# Reviewing a minibinder against the PTX3 pentraxin domain

The target is the pentraxin domain of bovine pentraxin-related protein PTX3.

Target sequence: CETAILFPMRSKKIFASVHPVTPMKLETFSACIWVKATEVLNKTVLFSYGTKRNPYEIQLYLSYRSIMLVVGGEENRLVADAVISLGTWTHLCSTWDSKKGHMALWVNGDSVATAVDMATGHVVPEGGILQIGQEKNGCCVGGGFDETLAFSGRLTGFNIWEGVLSNEEIREAGGAESCHIRGNVVGWGVTEIQPHGGAQYVY

Starting binder: SEYTRAEKRELVPRLREQIPALMERMARAARSASGSSSRARRRARRDQAEDAEDLLRMHQFLASLQQ

The two are predicted to dock like this:
């Protein structure tokens, strides 16, 4: 709550690596993050989780004023238009449930987009790479960091839960008492998150 | 430094352009907030304090790339 990570410019070397306390083997998830963006291009990545077999297991990214969620592959994409302003803090949450392939996006505690039949029956596999501020680069095939996809600005409050948060829980995650709310897969202030390339914690 | 000489040559000019761009955005945001509610003004002051700190850290990063 009193800490954030500053990404001082877009660079293929500026990002933060996330080392979850619980394996990222997920049939459901909720992921929330606070963002204060300096610049947003056609695809500006907030966080990404991918494996060698599938670099697009989970991604949340900005496209100009829109937010995009991808689960299980690029074909499973949910868009919320006209929801982001530069230079101001915005709370974003994304949820997914494999039973009906239900995806949802939330901005400042309000539901702004939903879809069904997105990656139905999929299981997000463990053993991938979770990063903030840069697209996951598969170790070898088709991979390379691309600075045009990199984030610049501040990010804080990155939390991931196994499970779908209720509307009230999502509002609480972005509320005044959010400092003490921690995800059980990734918890801000608990999970090791290591800045790289000039990314740095700020208070 | 973890950056090569070639990388520094590419990054330094971009960062030098980004710093004044952020300063200009901060000035516009301050003007927009001046006619707002007290809650909005308090939020704007916090955002500006963060922006000022970010500018300082961007200058420090720039200096590290020029070593």
């Amino acid at each position: 709550c009193e800490t954030a990570i500053l990404f001082p410019m877009r660079s293929k070397k500026i990002f933060a690596s996330v080392h979850p306390v619980t394996p990222m083997k997920l049939e459901t998830f909720s992921a929330c993050i606070w963002v204060k963006a300096t610049e947003v291009l056609n695809k500006t990545v907030l966080f990404s989780y991918g494996t060698k077999r599938n670099p697009y297991e989970i991604q949340l990214y900005l496209s100009y004023r829109s937010i995009m969620l991808v689960v299980g592959g690029e074909e499973n994409r949910l868009v919320a238009d006209a929801v982001i302003s530069l230079g101001t803090w915005t709370h974003l949450c994304s949820t997914w449930d494999s039973k009906k392939g239900h995806m949802a996006l939330w901005v400042n505690g309000d539901s702004v987009a939903t879809a069904v039949d997105m990656a139905t029956g999929h299981v997000v596999p463990e053993g991938g790479i979770l990063q903030i501020g840069q697209e996951k680069n598969g170790c070898c095939v088709g991979g390379g960091f691309d600075e045009t996809l990199a984030f610049s600005g501040r990010l804080t409050g990155f939390n991931i839960w196994e499970g779908v948060l209720s509307n009230e829980e999502i509002r609480e995650a972005g509320g005044a008492e959010s400092c003490h709310i921690r995800g059980n897969v990734v918890g801000w202030g608990v999970t090791e998150i290591q800045p790289h390339g000039g990314a740095q914690y700020v208070y | 430094s973890e950056y090569t000489r070639a990388e520094k040559r590419e990054l330094v000019p971009r960062l030098r352009e980004q710093i004044p761009a952020l300063m200009e955005r901060m000035a516009r945001a301050a003007r927009s907030a001046s006619g707002s509610s007290s809650r909005a003004r308090r939020r704007a002051r916090r955002d500006q304090a963060e922006d000022a700190e970010d500018l300082l850290r961007m200058h420090q990063f720039l200096a590290s790339l020029q070593q």

Every structure here, and every gain, loss or unchanged result, is a computed prediction rather than a measurement.

## The two helices and their polar contacts

The first mutant combines the binder mutations Glu2→Ser, Arg25→Leu and Arg57→Leu, and ranks worse than the starting design. On helix 1, Leu25 trades a hydrogen bond to the backbone of target Thr38 for contact with target Leu86. On helix 2, Leu57 stays against target Leu6 and Gln200 but cannot hydrogen-bond to the latter. Ser2 keeps the loop's backbone bond to target Lys13.

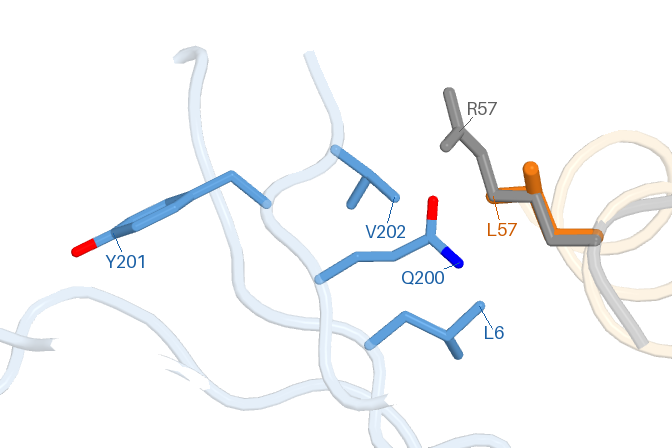
Arg57→Leu near target Leu6, Gln200 and Val202, with the old side chain gray, the new one orange and target residues blue. These views use one predicted model apiece and draw its polar contacts as dashes; the description keeps to bonds found in a majority of the models.

With Glu10→Tyr, Arg43→Tyr and Asp54→Trp, the design ranks far worse. It cannot be placed reliably on the target, so its new contacts are unknown. Asp54 normally lies against target Leu6 and forms a salt bridge with target Arg154, a setting that may not accept a bulky, uncharged ring.

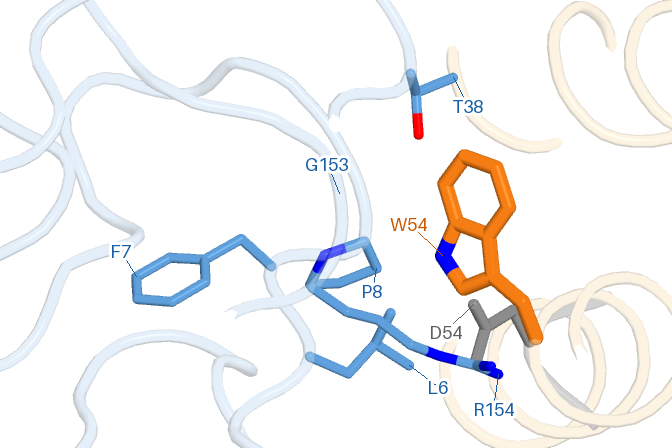
Asp54→Trp with target Leu6, Pro8, Thr38 and Arg154.

Gln18→His, Ser34→Pro and Glu53→Gln leave the ranking about the same, and the starting design stays. His18, like the glutamine, only grazes the target, and position 34 has no stable partner. Gln53 replaces a salt bridge to target Arg154 with a hydrogen bond and also reaches the backbone of target Tyr203, suggesting that a charge is dispensable here.

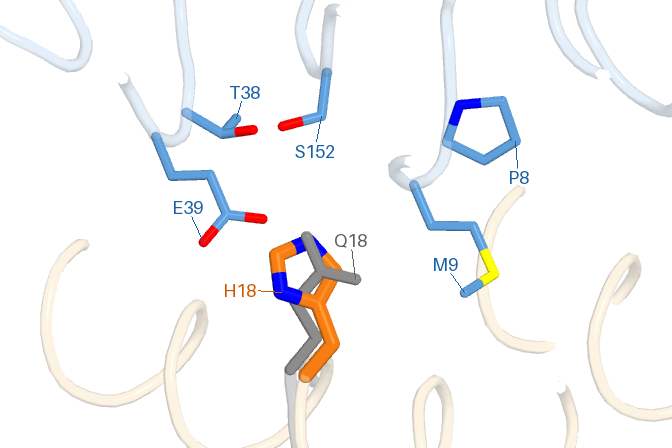
Gln18→His near target Pro8, Met9, Thr38 and Glu39.

A mutant carrying Leu22→Phe, Arg25→Leu and Arg57→Leu ranks slightly better and becomes the current lead. Phe22 reaches target Thr38, where leucine made no lasting contact. Leu25 rests against target Leu86 and Gly87, and Leu57 against target Leu6 and Gln200. Both leucines also appear in the first mutant, so the difference plausibly comes from adding Phe22, keeping Glu2, or both.

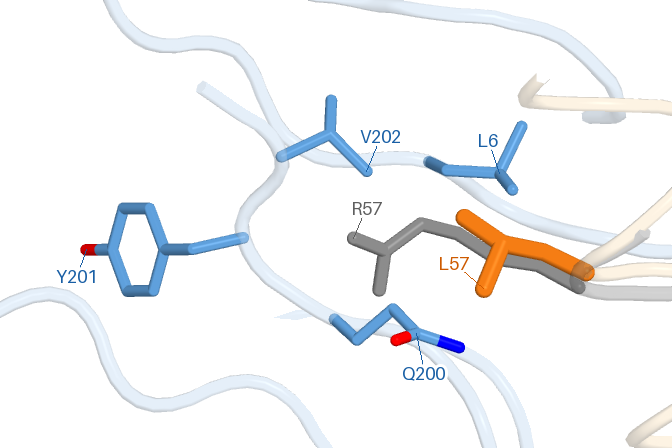
Arg57→Leu beside target Leu6, Gln200 and Val202.

## Around target Pro8 and Met9

Leu15→Gln, Gln18→His and Asp47→Asn together rank worse than the current lead. His18 gains contact with target Met9 and Arg10, and Asn47 hydrogen-bonds to target Lys36 and Gly87. However, Gln15 only brushes target Met9, which Leu15 covered, and the binder's opening loop loses hydrogen bonds to target Ser11 and Lys13. These losses may outweigh the gains.

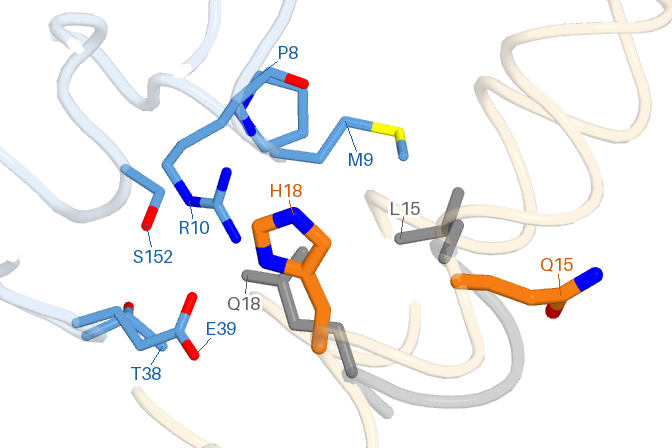
Gln18→His and Leu15→Gln around target Pro8, Met9 and Arg10.

The mutant with Tyr3→Asp, Asp54→Gln and Phe61→Tyr ranks worse. Asp3 gives up the tyrosine's hold on target Ser11, Lys13 and Gly197. Gln54 exchanges the salt bridge to target Arg154 for hydrogen bonds to target Pro8 and Thr38, while Tyr61 bonds to target Ser11. The whole binder shifts, making the cost hard to assign.

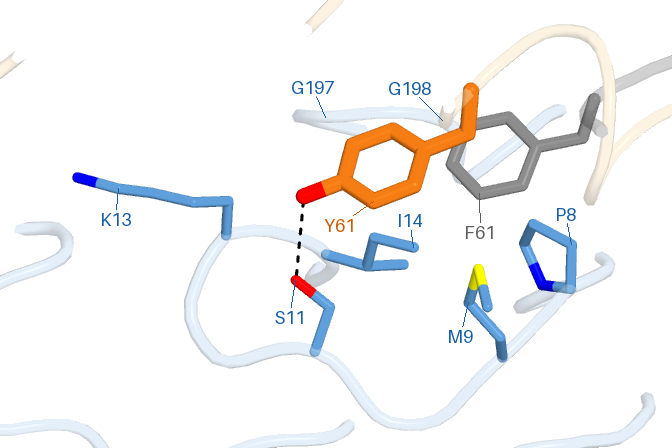
Phe61→Tyr among target Met9, Ser11, Ile14 and Gly197.

Combining Gln18→His, Asp47→Asn and Glu53→Gln gives a mutant that ranks better, and all three mutations join the current lead. His18 settles against target Met9, Thr38 and Glu39, where glutamine made only glancing contact. Asn47 turns a marginal contact into hydrogen bonds with target Lys36 and the backbone of target Gly87. Gln53 holds target Arg154 by a hydrogen bond in place of the salt bridge and touches target Val202. Each mutation has appeared before without a gain, so the combination seems to matter.

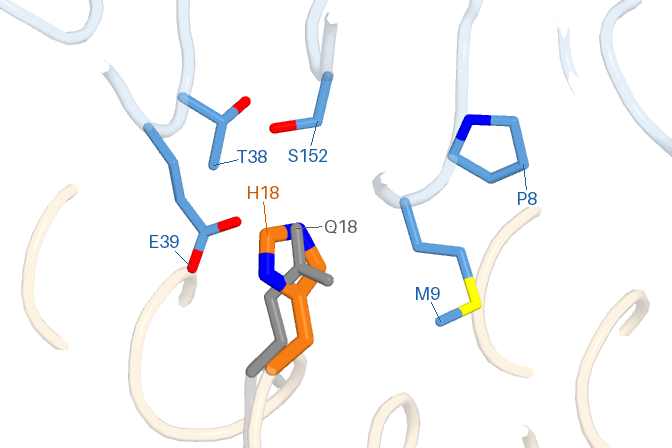
Gln18→His beside target Met9, Thr38 and Glu39.

## The opening loop and the near end of helix 1

After Glu2→Lys, Thr4→Ser and Leu15→Gln, the design ranks worse. Lys2 retains the backbone bond to target Lys13, which Ser4 only skims. Gln15 loses the leucine's contact with target Met9, and His18 slips off target Glu39, so a looser helix 1 is a possible cause.

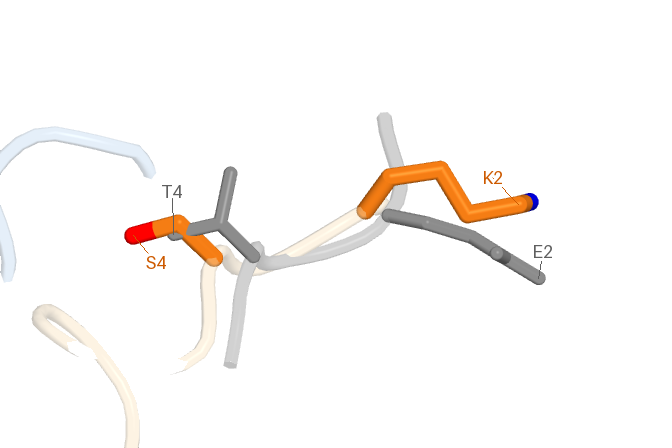
Glu2→Lys and Thr4→Ser, with no target residue close enough to draw.

Glu10→Arg, Leu15→Gln and Arg16→Glu produce a mutant that ranks far worse. Binder Arg10 replaces a like-charge pairing with a salt bridge to target Glu147, which looks favorable. Yet positions 15 and 18 both lose their hold on target Met9. Position 16 has no stable target contact before or after, so any effect it has is probably indirect.

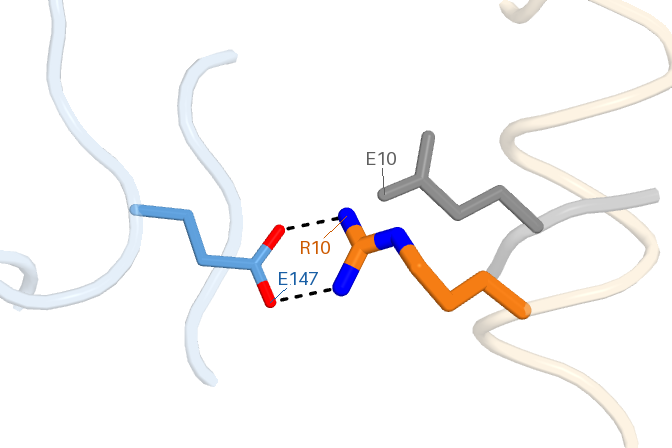
Glu10→Arg opposite target Glu147.

Introducing Glu10→Tyr, Arg14→Glu and Gln53→Trp makes the design rank worse. Tyr10 hydrogen-bonds to target Glu147, but Glu14 largely withdraws from target Met9 and loses the arginine's bond to the backbone of target Arg10. Trp53 keeps contact with target Val202 while dropping the hydrogen bond to target Arg154. Either loss could contribute.

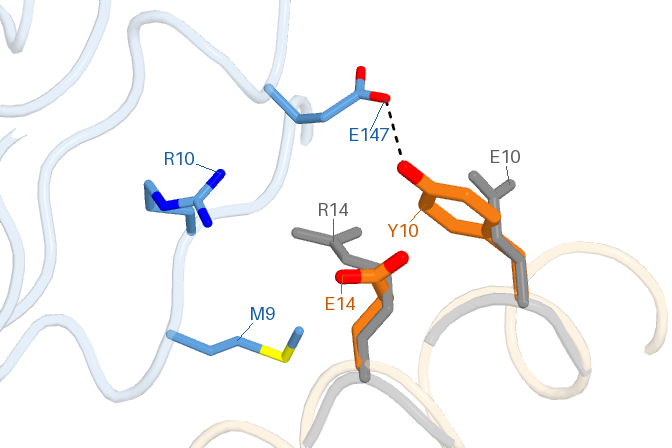
Arg14→Glu and Glu10→Tyr with target Met9, Arg10 and Glu147.

The Arg14→Leu, Leu15→Gln and His18→Glu mutant ranks far worse. Leu14 still touches target Met9, but binder positions 11 and 15 no longer do. Glu18 gains a salt bridge to target Arg10 at the price of the histidine's snug fit, and it sits near the similarly charged target Glu39. Lost nonpolar contact and charge repulsion are both plausible causes.

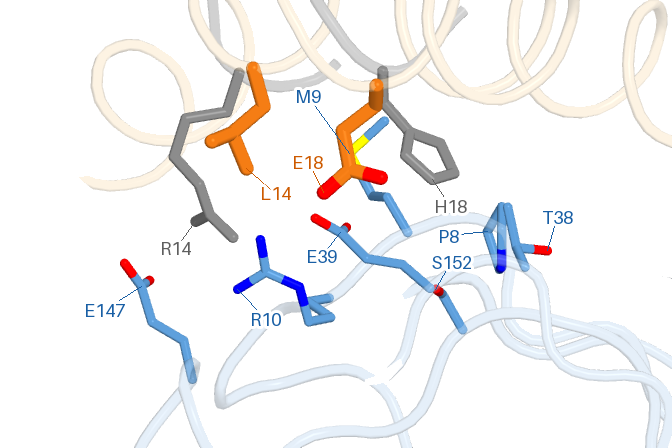
His18→Glu and Arg14→Leu near target Met9, Arg10 and Glu39.

## Across the faces of both helices

With Leu25→Met, Leu57→Tyr and Met58→Ile, the mutant ranks worse. Tyr57 adds a hydrogen bond to the backbone of target Gly198, and Ile58 meets target Pro8 more fully. Against that, Met25 leaves target Leu86, Phe22 leaves target Thr38, and Glu50 no longer lies against target Trp89. The local gains may come at the expense of fit elsewhere.

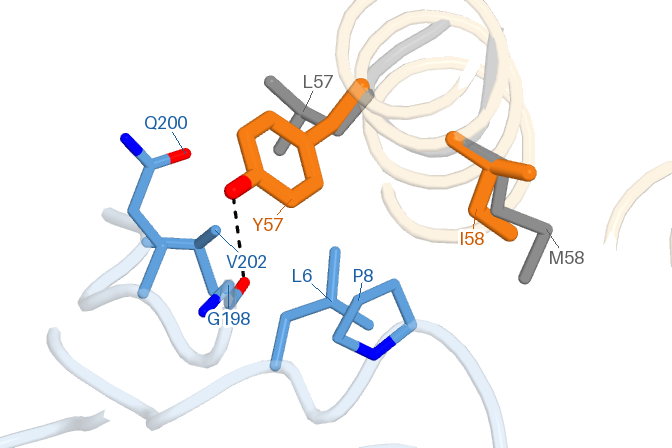
Leu57→Tyr and Met58→Ile near target Leu6, Pro8, Gly198 and Gln200.

Glu10→Arg, Leu15→Gln and Pro20→Arg rank slightly better as a set and are carried into the current lead. Binder Arg10 again pairs with target Glu147. This time Gln15 stays against target Met9 and hydrogen-bonds to the backbone of target Pro8, while His18 leaves target Met9 and bonds to target Thr38.

The earlier mutant sharing Arg10 and Gln15 differs only in having Arg16→Glu instead of Pro20→Arg. Neither position has a stable target contact, so direct contacts do not explain the gap. Removing a proline may steady helix 1, or reversing the charge at position 16 may be costly.

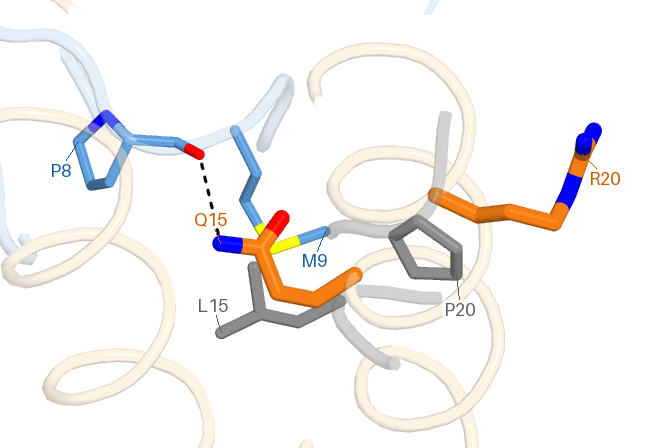
Leu15→Gln and Pro20→Arg with target Pro8 and Met9.

The mutant bearing Arg10→Tyr, Leu25→Tyr and Asp54→Tyr ranks far worse. No dependable binding arrangement emerges. The replaced residues supplied salt bridges to target Glu147 and Arg154 and contact with target Leu86. Both mutants that cannot be placed have Tyr10 and an aromatic residue at 54. Since Tyr10 allows a defined interface in another mutant, position 54 is the stronger suspect.

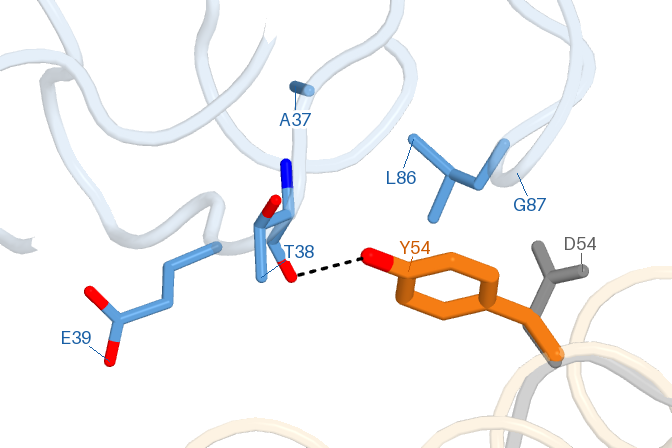
Asp54→Tyr, with the old binder laid onto the new pose, near target Thr38, Glu39 and Leu86.

## The margins of the interface

Val12→Ala, Met23→Gln and Leu56→Arg make no appreciable difference to the ranking and are not kept. None of these positions engages the target consistently with either side chain, which probably explains the tolerance.

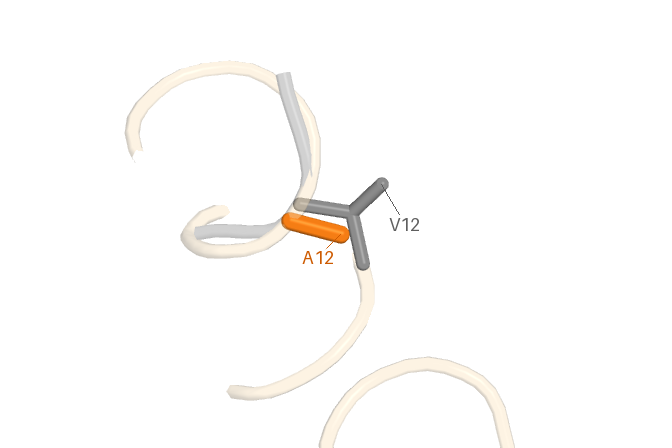
Val12→Ala, with no target residue within drawing distance.

The Glu2→Lys, Thr4→Ser and Glu17→Arg mutant ranks about level with the current lead, which stays. Position 2 still bonds to target Lys13 through its backbone, and positions 4 and 17 have no lasting partners. This suggests that the earlier setback with Lys2 and Ser4 owes more to Gln15 in a helix still containing Pro20, though the backgrounds differ.

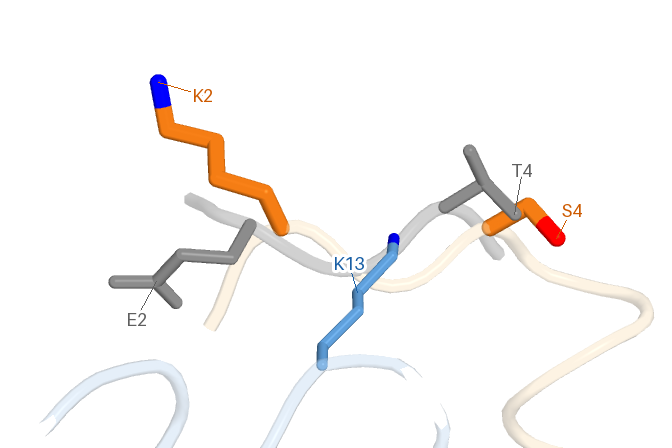
Glu2→Lys and Thr4→Ser near target Lys13.

## The whole interface

The best design carries Glu10→Arg, Leu15→Gln, Gln18→His, Pro20→Arg, Leu22→Phe, Arg25→Leu, Asp47→Asn, Glu53→Gln and Arg57→Leu. It ranks far better than the start, and its interface is predicted with confidence.

Final binder: SEYTRAEKRRLVPRQREHIRAFMELMARAARSASGSSSRARRRARRNQAEDAQDLLLMHQFLASLQQ

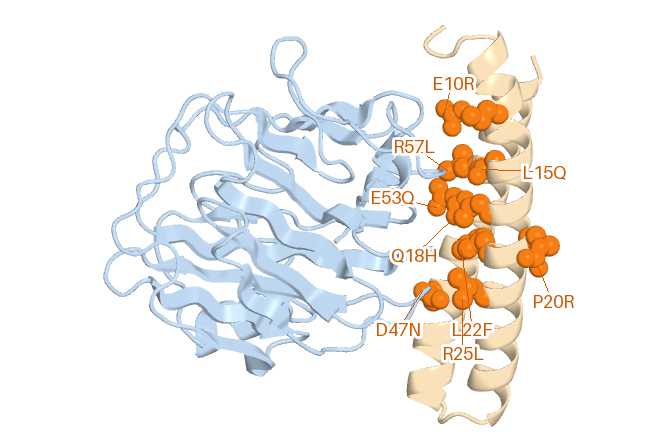
The final complex, with the target pale blue, the binder pale orange and side chains that differ from the start as orange spheres.

The predictions favor a binder that covers target Pro8 and Met9 with nonpolar surface, here from Leu11, Met58, Phe61 and the long side chain of Arg14. On helix 2, they favor acids facing target Lys36 and Arg154, supplied by Glu50, Asp51 and Asp54, with neutral amides at 47 and 53. On helix 1, the preferred set is arginine at 10 opposite target Glu147, rings at 18 and 22 against target Thr38, and leucine at 25 against target Leu86. Tyr3 ties the opening loop to target Ser11, Lys13 and Gly197.

The predictions disfavor mutants with a bulky ring at binder position 54 or an acid at 3, 14, 16 or 18. Glutamine at 15 accompanies a gain only where it keeps contact with target Met9, in a helix without Pro20. Because every mutant changes several residues, these preferences are best read as combinations.